# Editing a minibinder against an SCO family protein

The target is an SCO family protein from Betaproteobacteria.

Target sequence: MGYASDMNPRPGLCRTLLCGLLCAISCAAPAAGTTAFHGTEIGRVRSYAQDFTLTDHNGKPRTLADFRGKAVVLFFGYLQCPNYCPMTLARLAEVMHLLGDDAKRVQVLFVTVDPERDTPMALKEYVANFHPSFLGLYTTPAQTPELALKFRIYYRKVPSSTPGYYNIDHAVFSYAYDPDGHLRLRLSDALSATDIAADLRLLLRKN

Starting binder sequence: MSDVIGSKRTGNILIVWFYDKDLKRATIFVIEGDFLQRIEIDAKDPEDVKKKIKDYKGPTIEFDGKTYKLKKIRRLQ

Co-folded model of the target and the binder:
């Protein structure tokens, strides 16, 4: 015994509604710019972390303007950091790999908060093992606390369980700037390489 | 410290390693896509670390008779 299939669709009615369906799809398309970053968006108002004057691991003075035309990822850390710094730089190296040719338009900057121990040569060697384009940046030990405050980067020397050493508690997020040098994103340590790569591609697009 | 660092990319896998002379230990980071794993091993010198990494070719890493499988790392605890 058949089911109650009383719905014999009439061919004429399907043709009449086809135009309405196409219009509804096209007109109702959420063109509301649901382009969402995975990182936390920072407004373009004048605020903290706008620029810097630092020295790179080759001894060259650097400001953010040196990287115009590139998205910039800026991360604060130190070389004796046991986990967060190498994990973050490894993730950013994978981001560069995932970006392919777009990686040429991305600059990663690693800023030390421990310039007393992190020499320019040590910085250079450290970052190069993650990716050849990465730059280590530093300023003097006397100027480092003020730099961290301007960037709202907390850090504090703490005793290590290893006698004669110290660790540094520090912020574990990165800042991302667009190719025009505007601070756009705060990238938490929870983001995956795929998430960060997607966000950087969005920053590289013209508006 | 006098840490020695090295790296090797094999296909889609990046390996970065650190050697601590005082502890005679290596910390190894293995990265592929969203997978990131940290491994610690004993090693007598940096060349011993390189030898143990030399022929990595799979989703697992074998060091000193132990097998490590790549896992996606969500967050360090």

All structures and binding outcomes here are predictions drawn from modeled interfaces, not measurements.

## Trial 1: R9K/R38I

The predicted binding verdict for R9K/R38I is a decline from the starting design, which remains the current lead. In the lead, binder Arg9 on strand 1 forms a salt bridge with target Glu94 and lies against His97, while binder Arg38 on strand 4 hydrogen-bonds to target Asn83. Lysine keeps the charge but has less reach, and an isoleucine side chain cannot hydrogen-bond. Either change could matter, but the variant has no reliable modeled pose to inspect.

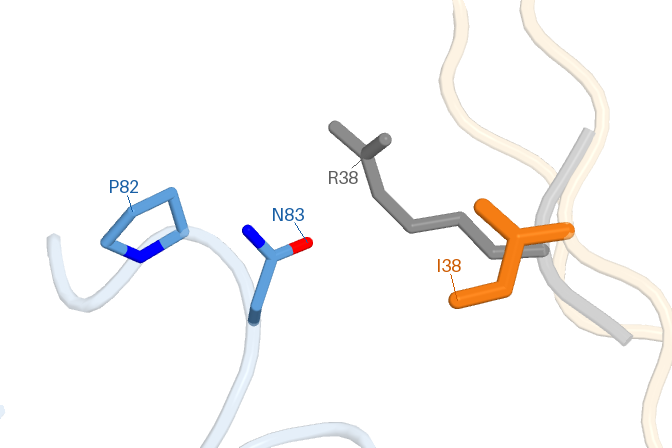
R38I laid onto the earlier design's pose near target Pro82 and Asn83, with the old side chain gray, the new one orange and target residues blue. These views use one predicted model apiece and draw its polar contacts as dashes; only those that persist from model to model count as bonds in the text.

## Trial 2: R38M/L76Q

The R38M/L76Q mutant should bind the target less avidly than the current lead. Binder Leu76, in a loop, has no stable target contact. Methionine approaches the length of binder Arg38 but lacks its hydrogen-bond donors, so losing the bond to target Asn83 is a plausible cause, although the binder's placement is uncertain.

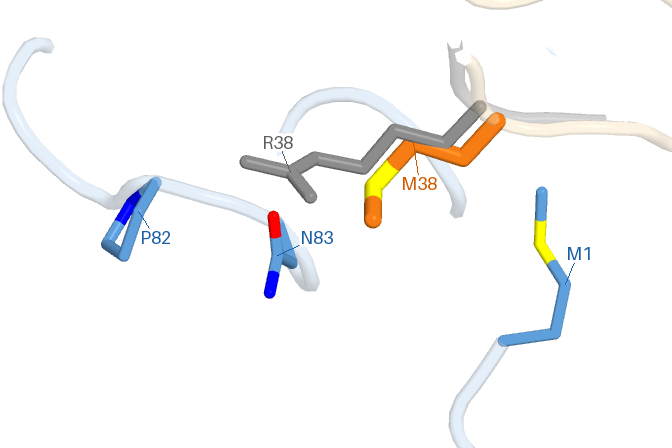
R38M with target Met1, Pro82 and Asn83.

## Trial 3: S2I/E32Y

For target binding, S2I/E32Y is predicted to be beneficial, and it becomes the current lead. Binder Ser2 has no consistent contact, whereas Ile2 rests against target loop residue Gln80 and bonds to it through the binder backbone. The larger, branched side chain may hold the start of strand 1 in place. On strand 3, binder Glu32 only grazes target Glu94, and Tyr32 makes no lasting contact, though removing a negative charge there could also help.

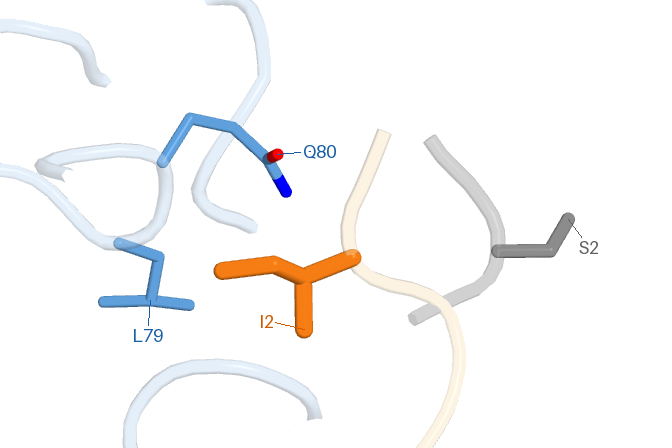
S2I with target Leu79 and Gln80, the old binder laid onto the new pose.

## Trial 4: R9L/L14Q/L36E

With R9L/L14Q/L36E, the computed verdict is weaker binding. Binder Arg9 and Leu14 only brush the target in the current lead, but Leu36 on strand 4 leans on target Met87. No dependable pose emerges. A charged glutamate probably suits that nonpolar neighbor poorly, though the other edits may contribute.

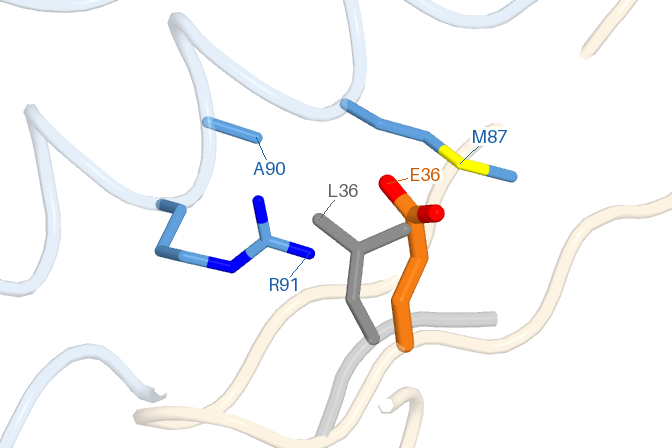
L36E laid onto the earlier design's pose near target Met87, Ala90 and Arg91.

## Trial 5: I5N/I31Y

The I5N/I31Y mutant is expected to bind far less avidly than the current lead. Binder Ile5 lies along target helix residues Glu125, Tyr126 and Asn129, and binder Ile31 on strand 3 meets target Ala90 and Glu94. Asparagine gives up nonpolar surface, while tyrosine may crowd the helix it faces. Neither explanation can be checked, because the pose is unresolved.

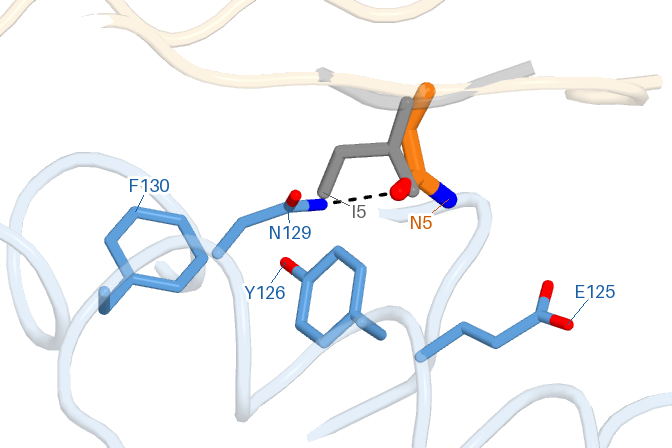
I5N with target Glu125, Tyr126, Asn129 and Phe130.

## Trial 6: M1W/F29I/D34L

As far as predicted binding goes, M1W/F29I/D34L is strongly detrimental. In the lead, binder Met1 touches target Gln80 and Tyr165, and binder Phe29 covers target Pro86 and Met87. Binder loop residue Asp34 sits by target Ser192 and hydrogen-bonds to the backbone of Ala193 and Thr194 and to the Thr194 side chain. Aspartate is well suited to capping the start of a helix in this way, which leucine cannot do. The variant cannot be placed reliably, and the altered packing at binder positions 1 and 29 may share responsibility.

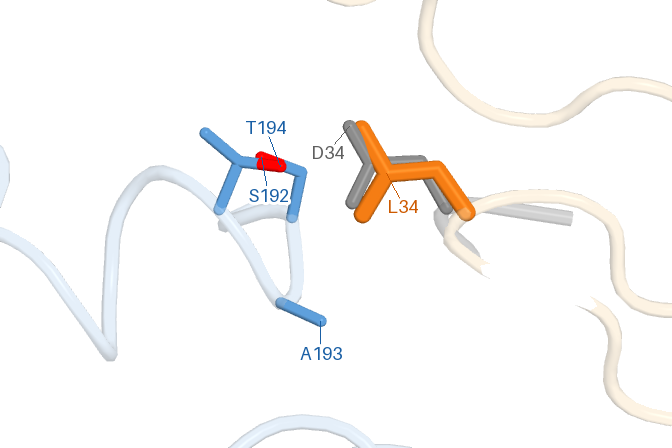
D34L laid onto the earlier design's pose near target Ser192, Ala193 and Thr194.

## Trial 7: F29T/D34Q

The modeled verdict on F29T/D34Q is much weaker binding. Threonine removes the binder ring that covers target Pro86 and Met87. Glutamine can hydrogen-bond, but it is longer than binder Asp34 and uncharged, so it may fit target Ala193 and Thr194 poorly. Without a trustworthy pose, both remain inferences.

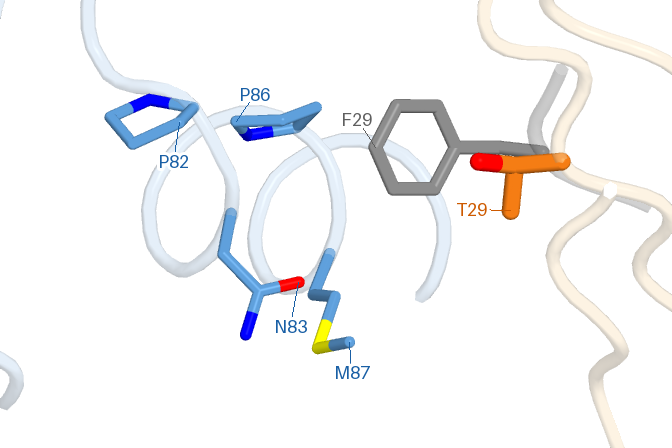
F29T laid onto the earlier design's pose near target Pro82, Asn83, Pro86 and Met87.

## Trial 8: L14F/D34F

The L14F/D34F mutant should bind much less avidly than the current lead. Binder Leu14 on strand 2 only skims target Ala93, Asn129 and Phe130, so it has little contact to lose. The likelier cost is replacing binder Asp34 with a bulky ring that cannot cap the target helix, though the model settles on no clear arrangement.

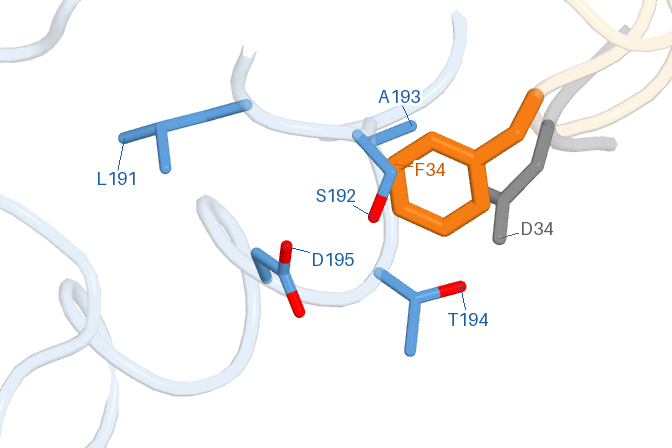
D34F laid onto the earlier design's pose near target Leu191 through Asp195.

## Trial 9: M1L/S7Q

In binding terms, M1L/S7Q is computed to be highly detrimental. Binder Ser7 on strand 1 fits closely against target Asn129, with hydrogen bonds involving backbone and side-chain atoms of both. Glutamine may be too long to preserve that fit. Leucine changes the shape of binder Met1 beside target Gln80 and Tyr165 more modestly, but the pose is too uncertain to separate the effects.

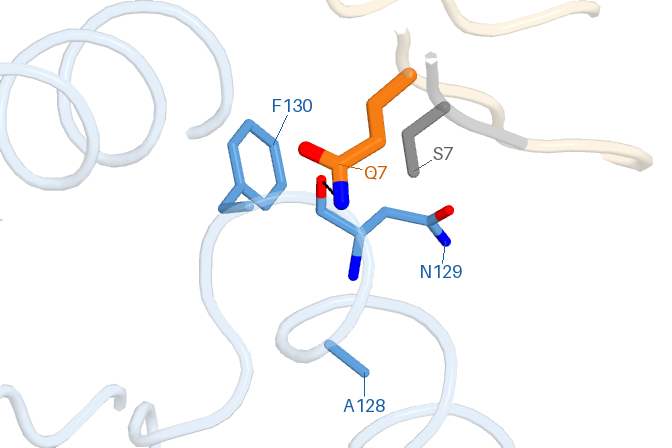
S7Q with target Ala128, Asn129 and Phe130.

## Trial 10: S7L/D34K/L36M

For S7L/D34K/L36M, the predicted verdict is a large drop in binding, with no well-defined pose. Leucine removes the binder Ser7 hydroxyl beside target Asn129. Lysine reverses the charge of binder Asp34, presenting a donor where the target backbone needs an acceptor. Both seem more disruptive than exchanging binder Leu36 for methionine beside target Met87.

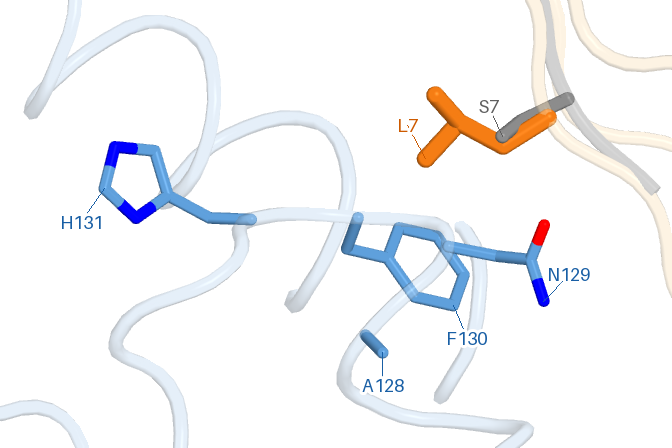
S7L laid onto the earlier design's pose near target Ala128 through His131.

## Trial 11: I15V/I31A

The I15V/I31A mutant is expected to bind far more avidly than the current lead, and it takes over that role. Binder position 15 on strand 2 has no persistent target contact before or after, and binder Ala31 touches target Ala90 and Glu94 just as Ile31 does. The contacts therefore do not explain the gain. A smaller side chain may let strand 3 settle closer to the helix, consistent with the loss seen with Tyr31, but neither edit is tested alone.

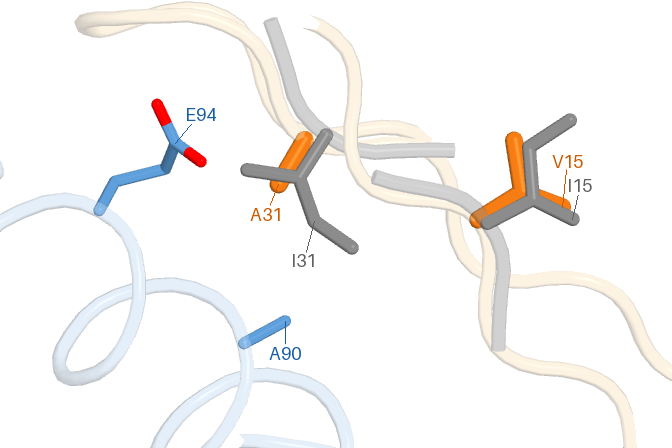
I31A and I15V with target Ala90 and Glu94.

## Trial 12: S7D/D34Y/R38Q

Where binding is concerned, S7D/D34Y/R38Q is predicted to be very detrimental. It changes the binder's polar anchors together: Ser7 at target Asn129, Asp34 at target Ala193 and Thr194, and Arg38, which now bonds to the target Pro82 backbone and rests on Asn83. All the replacements can hydrogen-bond, yet no credible pose results, suggesting that size and charge matter as well as polarity.

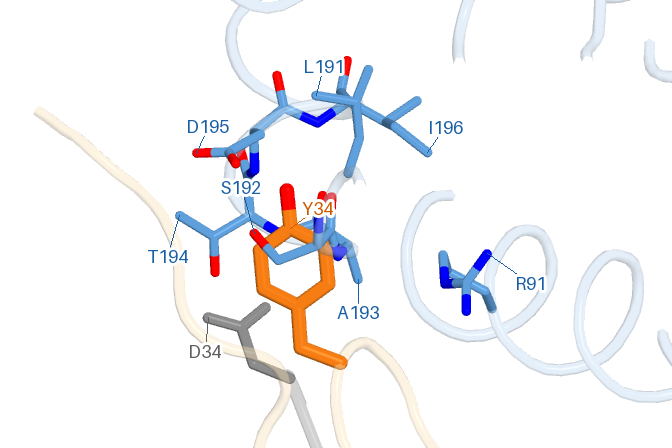
D34Y laid onto the earlier design's pose near target Arg91 and Leu191 through Ile196.

## Trial 13: I5T/L36A

The computed verdict for I5T/L36A is sharply reduced binding. In the lead, binder Ile5 lies against target Glu125, Tyr126 and Asn129, and binder Leu36 against target Met87 and Arg91. Both edits shrink nonpolar side chains and probably leave gaps, although the variant's position on the target is unclear.

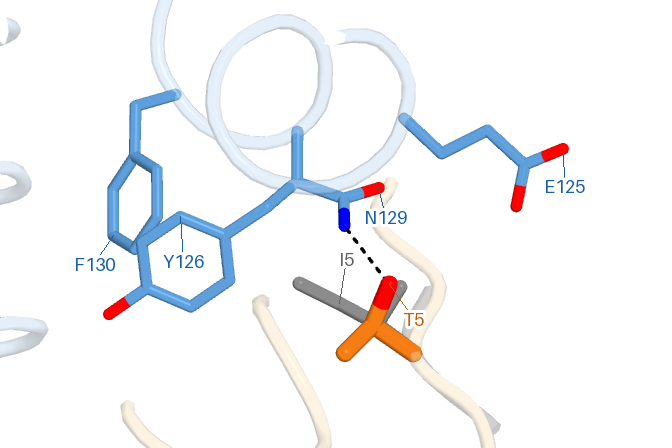
I5T with target Glu125, Tyr126, Asn129 and Phe130.

## Trial 14: I2L/L14F

The I2L/L14F mutant should bind less avidly than the current lead. Binder Leu2 loses the packing and backbone bond that Ile2 makes with target Gln80, and only brushes Leu79 and Pro82. Binder Phe14 gains firmer contact with target Ala93 and Phe130, and binder Arg9 with target His97. However, binder Val16 loses contact with target Asn129, and binder Arg38 loses its bond to target Pro82. These losses apparently outweigh the added packing.

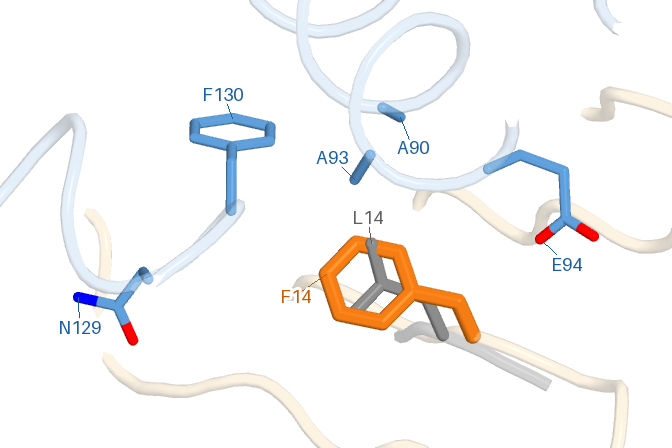
L14F with target Ala90, Ala93, Glu94, Asn129 and Phe130.

## Trial 15: D3K/N12D/T27A

As far as modeled binding goes, D3K/N12D/T27A is beneficial, and it becomes the current lead. Binder Asp3 has no regular contact, while Lys3 lightly touches target Glu125, a potentially favorable charge pairing. Binder loop residue Asp12 keeps the hydrogen bond that Asn12 makes to target His97, and binder position 27 still has no steady partner. Strand 1 appears to shift: binder Val4 takes over from Ile5 against target Glu125 and Asn129, Ile5 also leaves Tyr126, and binder Arg9 gains contact with target His97. No single edit can be credited.

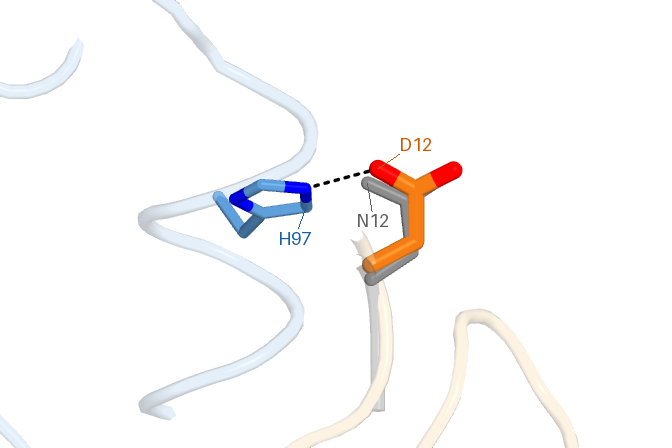
N12D with target His97.

## The final design and what the target favors

The best design overall carries S2I/D3K/N12D/I15V/T27A/I31A/E32Y. It is predicted to bind far better than the starting design, and its interface is modeled with confidence.

Final binder sequence: MIKVIGSKRTGDILVVWFYDKDLKRAAIFVAYGDFLQRIEIDAKDPEDVKKKIKDYKGPTIEFDGKTYKLKKIRRLQ

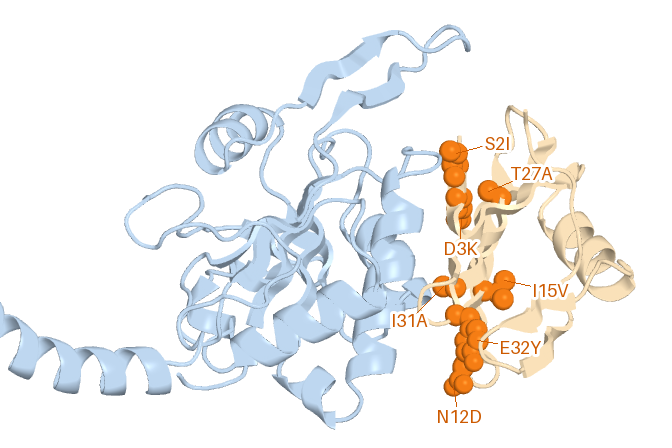
The final complex, with the target pale blue, the binder pale orange and side chains that differ from the start as orange spheres.

The predictions favor a binder that lays a nonpolar sheet surface across the target helices. Binder Val16 and the rings of Phe18 and Phe29 together cover target Pro86, Met87, Tyr126 and Phe130. Binder Leu36 meets target Met87 and Arg91, Val4 lies along target Glu125, Tyr126 and Asn129, and Ile2 holds target Gln80. A small residue appears to suit binder position 31, facing target Glu94.

Around this surface, the predictions favor closely fitted polar groups: binder Ser7 at target Asn129, Asp34 at target Ala193 and Thr194, and Arg38 at target Pro82 and Asn83. Binder Arg9 and the Gly33 backbone engage target Glu94, and binder Asp12 bonds to target His97.

Since every trial combines edits, these preferences are inferences. They argue against replacing binder Ser7, Asp34 or Arg38, even with other polar residues, and against adding bulk at position 31, removing the Phe29 ring, or making positions 5 and 36 smaller or more polar.